The surface this antibody Fv covers on a BrnT family toxin includes a stretch rich in acidic residues, neighbouring strands bearing aromatic side chains, and part of the C-terminal tail.

Target: MELVFEWDPEKERENIEKHGVDFEAAERIFFDYCRMERYDDDSSEDEDRWQTMGEFDDVLFVVFTERGNAIRIISARIAEPFERRIYYGNSETHGWQRVNP

Starting Fv: VH: EVQLQQSGPELVKPGASVKMSCKASGYTFTDYRIHWVKQKPGQGLEWIGFINTYSGKTKYNEKFKGKATLTSDKSSSTAYMELSSLTSKDSAVYYCARSLIYGSELDYWGQGTTLTVSS VL: DVLMTQTPLSLPVSLGDQASISCRSSQSSILKAARQGLEWYLQKPGQSPKLLIYKVSNRFSGVPDRFSGSGSGTDFTLKISRVEAEDLGVYYCFQGGRRQKTFGGGTKLEIK

Structure prediction before any mutation:
């Protein structure tokens, strides 16, 4: 299945200002073989919200939702040190799951 | 040993409210959400909602918004559910159960609290 | 809304038989984590539910290896290789890895 990506350009502009990461970079981590993802019940208000970590130059932390067959990117940032340790770690902790185990 | 100890059975009149408790022991209370589940006599299970015991954030099944109110007290490691405007349809066994903050599995359950709304 | 359909509603067996219980979700997902948020519970008469299988196929601590879970997409199966008397009760699937959290209707495993 080919992944389709979308986002609000205004949200991307705000994200660049806040975090220095554009959504094209965020899209690229979805093709990281080692990518992790998890569901975040607390952030899910009117729609499901998911979190993912993957590497594109740095390890990025991306928040997204699923809309039909499309992935809608909501925010992206560089992973914090604790998150990077999880990404490079040998076990799935804190709810994270490898997409390709 | 992980335990979720629920408060005793309740017999209440229609129109009243009831607040039941779920006291946790044997683990770090704020590392887990507490979920509540309804089971009418002889029927299946129905998810009501959860509370994130660290942040206090709550989420509800749409069917139970306005009916159930979830709270918790970190200092006593206790979660609470209040049910309001009770009718006979609220008569059921109510369970609490925990999940990891980022998990979905309900790994330990309380013994259940039987609520009887008598007309 | 997400509907979890369990079949059969009642499953009469003889002790020692293999049993198979199906659960179908009305909603699919392209995300592995959404498809992996599926659990199985057993509720014995007079008891609270107990977790058997989490994330589709992982046995919870203390669960005998005669229980196995499988599935993907929208279709999931719980198998019991040799039914014992302690396995009797009502089995529920649960999709909790989404905003809408839904139990299946239940499958009663009982003696013929």
């Amino acid at each position: 299945m080919e992944l389709v990506f979308e986002w609000d350009p205004e949200k991307e502009r705000e994200n660049i200002e806040k975090h220095g990461v554009d959504f094209e970079a965020a899209e690229r981590i979805f093709f990281d073989y080692c990518r992790m993802e998890r569901y975040d019940d607390d952030s899910s208000e009117d729609e499901d919200r998911w979190q993912t970590m993957g590497e594109f130059d740095d390890v990025l932390f991306v928040v997204f939702t699923e809309r039909g067959n499309a992935i809608r990117i909501i925010s992206a940032r560089i992973a914090e040190p604790f998150e990077r340790r999880i990404y490079y770690g040998n076990s799935e902790t804190h709810g994270w799951q490898r997409v390709n185990p | 040993e992980v335990q979720l100890q629920q408060s005793g059975p309740e017999l209440v009149k229609p129109g009243a409210s009831v607040k039941m408790s779920c006291k946790a022991s044997g683990y770090t209370f704020t590392d887990y959400r507490i979920h509540w589940v309804k089971q009418k006599p002889g029927q299946g299970l129905e998810w009501i909602g959860f509370i994130n015991t660290y942040s206090g954030k709550t989420k509800y099944n749409e069917k139970f918004k306005g009916k159930a109110t979830l709270t918790s007290d970190k200092s006593s490691s206790t979660a609470y559910m209040e049910l309001s405007s009770l009718t006979s349809k609220d008569s059921a066994v109510y369970y609490c159960a925990r999940s990891l903050i980022y998990g979905s599995e309900l790994d330990y359950w309380g013994q259940g609290t039987t609520l009887t709304v008598s007309s | 809304d997400v509907l979890m359909t369990q079949t059969p509603l009642s499953l009469p067996v003889s002790l020692g038989d293999q049993a198979s219980i199906s659960c179908r979700s009305s909603q699919s997902s392209i995300l592995k984590a959404a498809r992996q948020g599926l659990e199985w519970y057993l509720q014995k008469p007079g008891q609270s539910p107990k977790l058997l299988i989490y994330k589709v196929s992982n046995r919870f601590s203390g669960v005998p290896d005669r229980f196995s879970g499988s599935g993907s997409g929208t279709d999931f199966t719980l198998k019991i290789s040799r039914v014992e008397a302690e396995d009797l009760g009502v089995y529920y699937c649960f999709q909790g890895g989404r905003r809408q959290k839904t139990f299946g209707g239940g499958t009663k495993l009982e003696i013929k």

H: and L: mark the binder's heavy and light chains, and unprefixed residues are the target's. Numbering runs sequentially along each chain. Every structure and binding effect here is computed, with nothing measured. Each mutant is built on, and compared with, the best design so far: the parent sequence.

Problem: Does L:L31F+L:R98H+L:R99W give better affinity than the parent sequence?

Solution: No, predicted affinity is far poorer. In the parent, L:L31 rests against W50 and F64, L:R98 forms salt bridges with D48 and E66, and L:R99 hydrogen-bonds to Y39, D46 and D48. The mutant cannot be placed reliably, so the contacts explain little, though removing positive charge beside an acidic surface is a plausible cost.

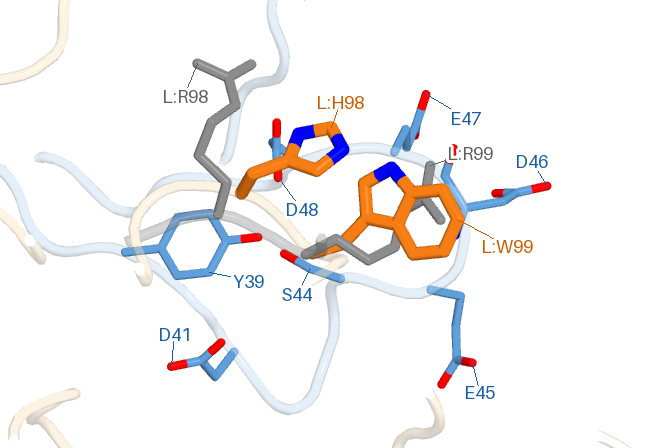
L:R99W and L:R98H near Y39 and S44 to D48, with old side chains gray, new ones orange and target residues blue. Dashes in these pictures mark polar contacts in a single prediction; a bond that most other predictions lack is treated as absent in the text.

Problem: What does L:A33K+L:K101N do to the interaction?

Solution: It loosens the modelled interaction greatly. Small L:A33 had fitted against E37 and W50, while L:K101 paired with D41. Crowding at the first site or lost charge at the second could be responsible, but this mutant also lacks a trustworthy bound structure.

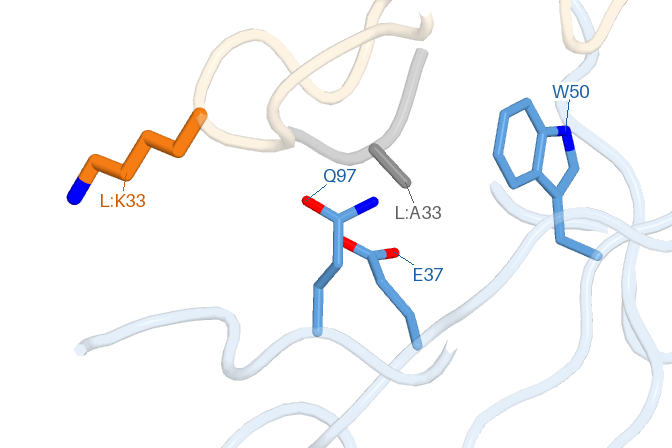
L:A33K laid onto the parent's pose, beside E37, W50 and Q97.

Problem: If I order L:G97M, should I expect better or worse binding?

Solution: Better; predicted binding improves. Glycine in CDR-L3 hardly reaches Y39 and W50, whereas methionine lies against both rings, probably filling spare room with a flexible, nonpolar chain. Elsewhere, L:I30 gains I71, while the salt bridges from H:R33 to D41 and L:R98 to D48 disappear. L:G97M joins the parent sequence.

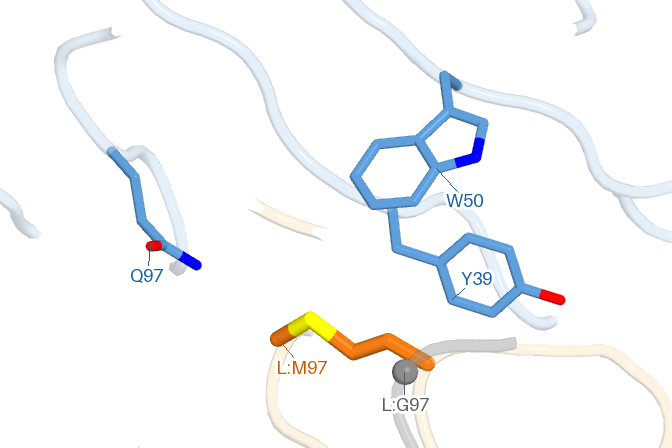
L:G97M with Y39, W50 and Q97.

Problem: Does H:K59T raise affinity over the parent sequence?

Solution: No, computed affinity falls sharply. This CDR-H2 lysine hydrogen-bonds to the backbone of D41, D42 and S44 and forms a salt bridge with E45. Threonine only grazes D41, apparently lacking both the reach and the charge for this acidic stretch.

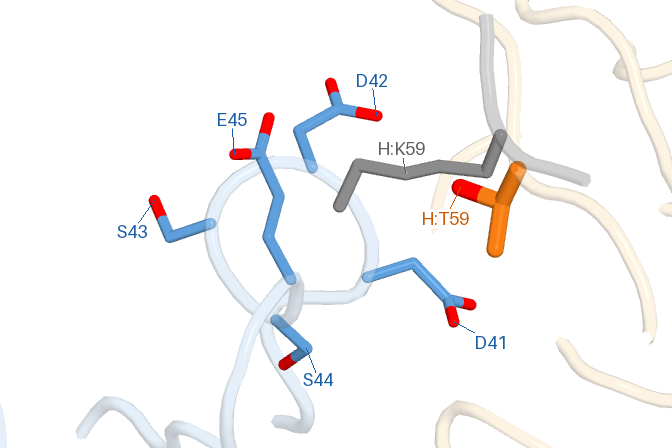
H:K59T beside the target segment D41 to E45.

Problem: How does H:Y102M affect the interaction?

Solution: The predicted interaction loosens. The CDR-H3 tyrosine hydrogen-bonds to R38 and leans on R38 and H94. Methionine touches R38 and D40 but gives up the hydrogen bond and H94. A flat ring may suit the arginine better than a flexible chain does.

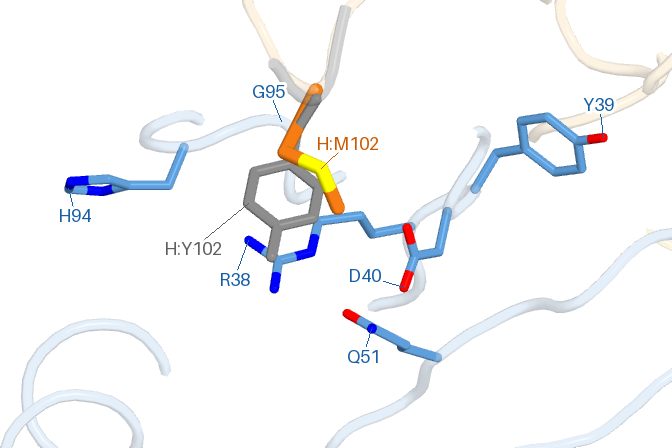
H:Y102M among R38, D40 and H94.

Problem: Is L:R99I likely to bind better or worse if I order it?

Solution: Worse; modelled binding drops. Isoleucine keeps the main-chain hydrogen bonds to Y39 and D48 but cannot replace arginine's bonds to the backbone of E45 and D46. This acidic loop seems to prefer a long, positive hydrogen-bond donor.

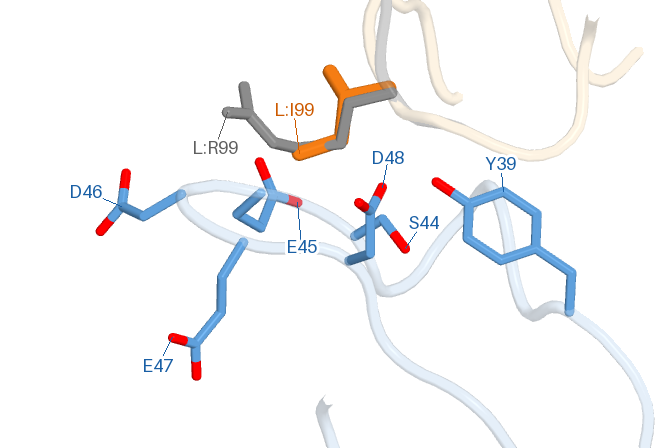
L:R99I with Y39 and the loop from S44 to D48.

Problem: Does L:I30S improve on the parent's affinity?

Solution: No, expected affinity is poorer. In CDR-L1, the isoleucine nestles against M1, E66, N69 and I71. Serine retains the backbone hydrogen bond to E66 and adds another bond to that residue, but loses the packing, which appears to be worth more.

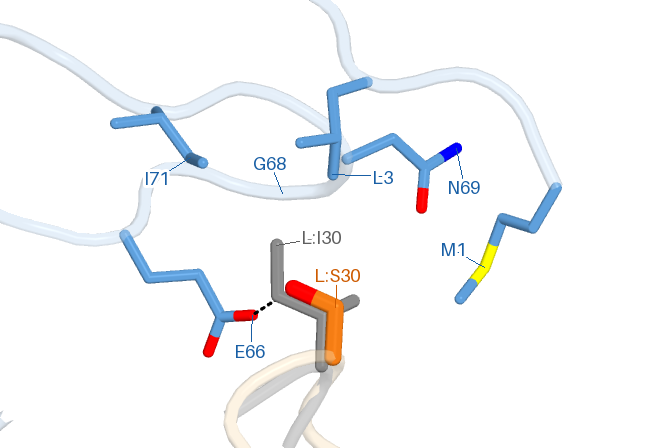
L:I30S near M1, E66, N69 and I71.

Problem: What happens to the interaction with L:A34L?

Solution: It loosens in the prediction. Alanine sits against W50, yet the larger leucine makes no lasting contact with the target, and L:I30 loses N69. The site may have room for only a small side chain, obliging the loop to shift.

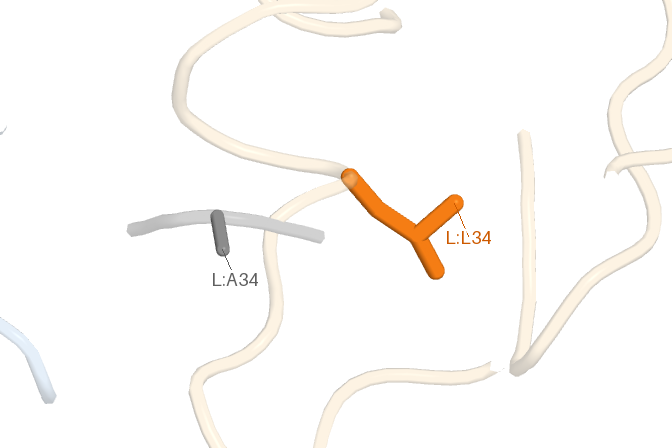
L:A34L with the old binder laid onto the new pose, and no target residue near enough to draw.

Problem: Suppose I order L:K32Q+L:K55F+L:R98I: does it bind better or worse?

Solution: Worse, by computation. L:Q32 trades a backbone hydrogen bond to E37 for contact with V99, L:F55 settles against Q97, and position L:98 remains marginal. Each substitution removes a positive charge facing an acidic target, which may outweigh the new packing, though their effects cannot be separated.

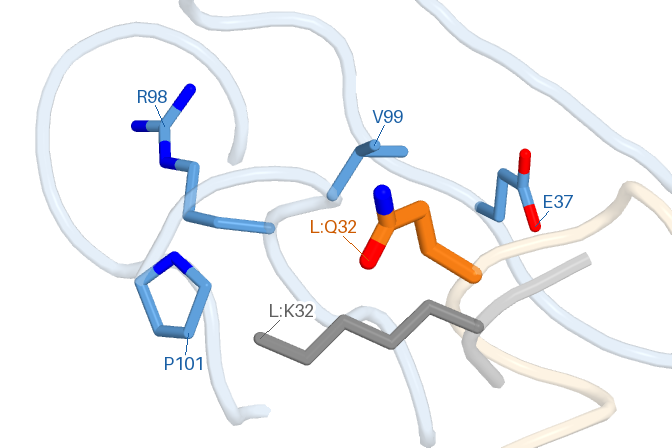
L:K32Q with E37, R98, V99 and P101.

Problem: Does L:S29T+L:G96Q offer better affinity than the parent sequence?

Solution: No, modelled affinity is much poorer. Threonine preserves serine's hydrogen bond to E66, and glutamine loses only glycine's faint contact with Y39 and D41. Those local changes hardly explain the drop. Hydrogen bonds also vanish from L:K32 and L:A33 to E37 and from H:Y102 to R38, suggesting a wider disturbance.

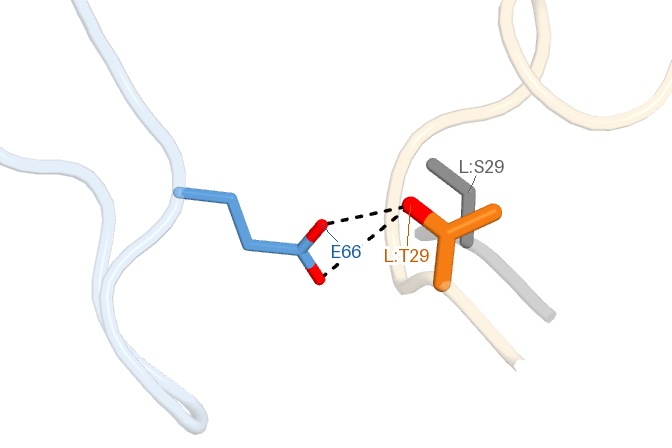
L:S29T beside E66.

Problem: What does L:A33V+L:Q36R do to the interaction?

Solution: It tightens the predicted interaction. Valine keeps alanine's packing with E37, W50 and Q97 and adds V99, though the backbone bond to E37 goes. Where glutamine merely brushed Q97, arginine hydrogen-bonds to the backbone of R98 and V99 and lies against P101. L:K32 also gains a bond to N100. A firmer hold on the target's tail is the likely benefit, and both substitutions enter the parent sequence.

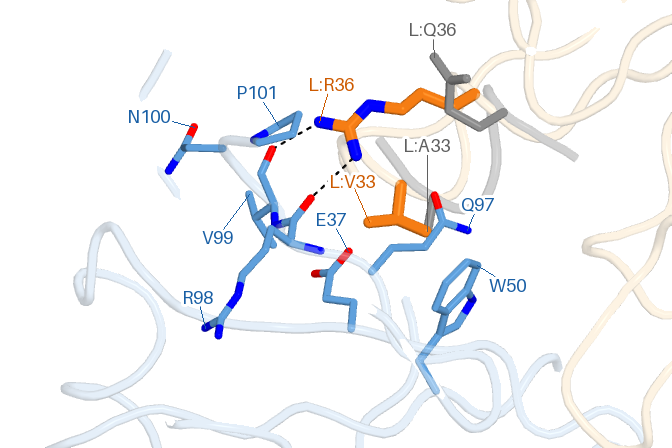
L:A33V and L:Q36R with E37, W50 and the tail from Q97 to P101.

Problem: Would ordering H:Y102F+H:G103E+L:R99K get me better or worse binding?

Solution: Better; computed binding improves. Phenylalanine stays against R38 and D40 without tyrosine's hydrogen bond. Glutamate just reaches G95, where glycine had no stable contact. Lysine keeps arginine's charge and its hydrogen bonds to Y39, E45, D46 and D48, with less packing. The contacts do not explain the gain or single out its source. All three substitutions are carried forward.

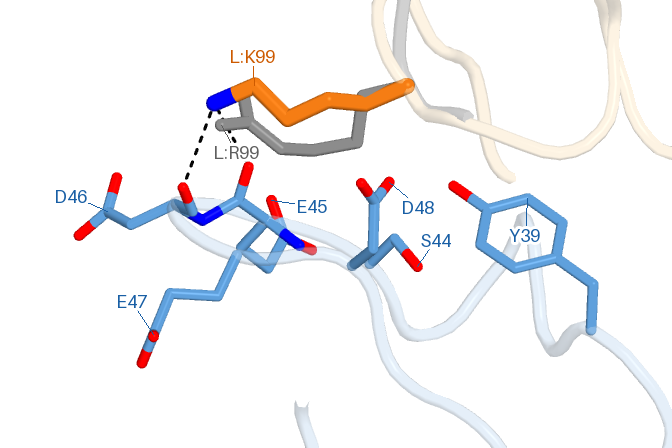
L:R99K with Y39, E45, D46 and D48.

Problem: Does L:R98H give higher affinity than the parent sequence?

Solution: No, predicted affinity is lower. Arginine now only skims Y39, D41 and D48, whereas histidine packs and hydrogen-bonds with D48. However, neighbouring L:K99 loses its bonds to the E45 and D46 backbone. That loss, or the reduced positive charge, may outweigh the new contact.

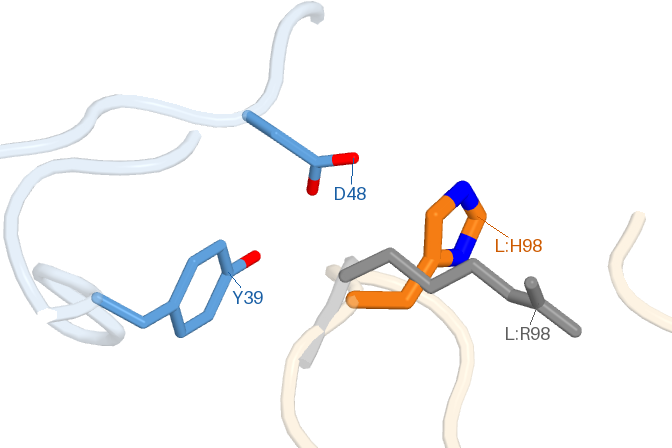
L:R98H beside Y39 and D48.

Problem: How does L:S29A+L:V33I change the interaction?

Solution: The computed interaction loosens substantially. Alanine has no hydroxyl to bond with E66. Isoleucine touches E37 and V99 but loses valine's contact with W50 and Q97, perhaps because it is too large to sit the same way. Either change could account for the drop.

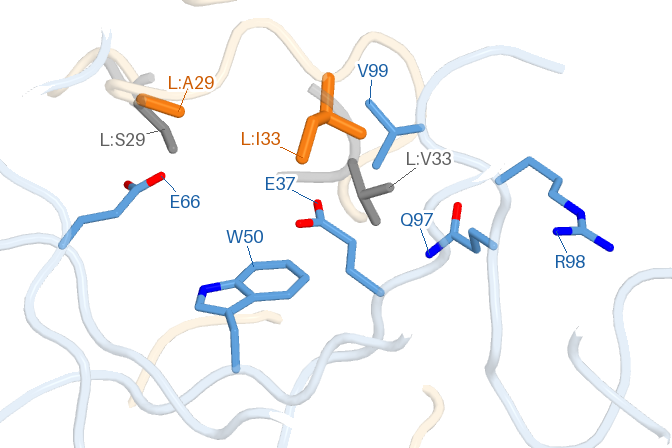
L:V33I and L:S29A with E37, W50, E66, Q97 and V99.

Problem: If I order L:S29Q+L:V33A, is binding better or worse?

Solution: Far worse, according to the prediction. Glutamine loses the hydrogen bond to E66, only brushing it and W50, and alanine slips out of steady contact with the target. Alanine packed well here in earlier parents, so the change at L:29 may be displacing the loop, although it is never tested alone.

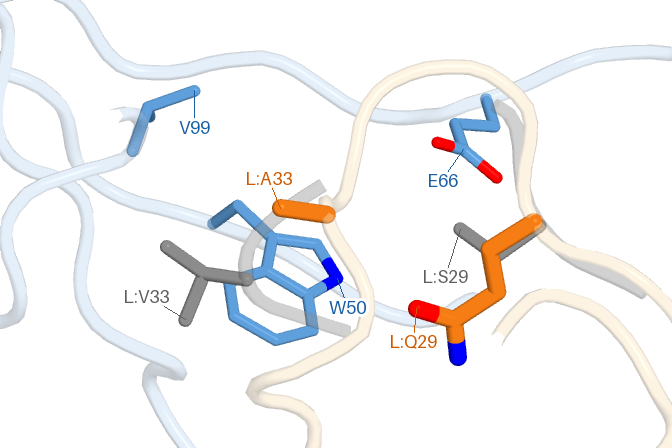
L:V33A and L:S29Q near W50, E66 and V99, with the old binder laid onto the new pose.

Problem: Does H:F102L+H:E103Y bring better affinity than the parent sequence?

Solution: No, modelled affinity declines. Leucine keeps R38 and exchanges D40 for H94. Tyrosine packs against H94 and G95 and hydrogen-bonds to their backbone, far more engagement than glutamate had. The added contacts do not explain a decline, but losing the ring at H:102 would fit the methionine result.

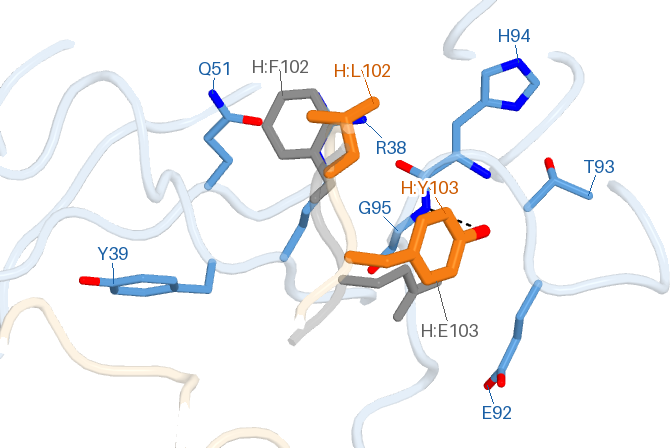
H:F102L and H:E103Y with R38, H94 and G95.

The best design overall carries H:Y102F+H:G103E+L:A33V+L:Q36R+L:G97M+L:R99K. It has a confidently modelled interface and is predicted to bind far better than the starting Fv.

Final Fv: VH: EVQLQQSGPELVKPGASVKMSCKASGYTFTDYRIHWVKQKPGQGLEWIGFINTYSGKTKYNEKFKGKATLTSDKSSSTAYMELSSLTSKDSAVYYCARSLIFESELDYWGQGTTLTVSS VL: DVLMTQTPLSLPVSLGDQASISCRSSQSSILKVARRGLEWYLQKPGQSPKLLIYKVSNRFSGVPDRFSGSGSGTDFTLKISRVEAEDLGVYYCFQGMRKQKTFGGGTKLEIK

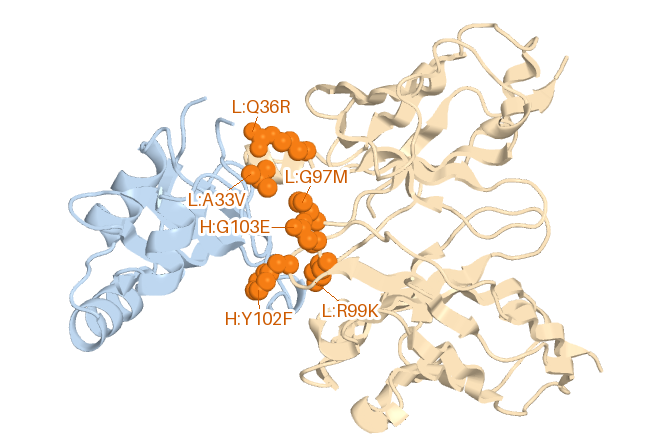
The final complex, with the target pale blue, the binder pale orange and side chains that differ from the start as orange spheres.

Along the acidic stretch from D41 to D48, the predictions favor long, positive side chains: lysine at H:59 and lysine or arginine at L:99, both able to bond with the target's backbone. H:R33, H:K57 and L:K101 add salt bridges, and arginine at L:98 is preferred despite little direct contact.

On the strands, they favor well-fitted nonpolar groups: methionine at L:97 against Y39 and W50, isoleucine at L:30 by I71, and alanine at L:34. Leucine at L:31, valine at L:33, serine at L:29 for E66, an aromatic ring at H:102 against R38 and arginine at L:36 for the tail complete the favored set, though these rest partly or wholly on combined substitutions.

The changes to avoid, on these predictions, are removing positive charge near the acidic stretch, putting side chains larger than valine at L:33 or leucine at L:34, and giving up established packing or backbone bonds to gain a new hydrogen bond.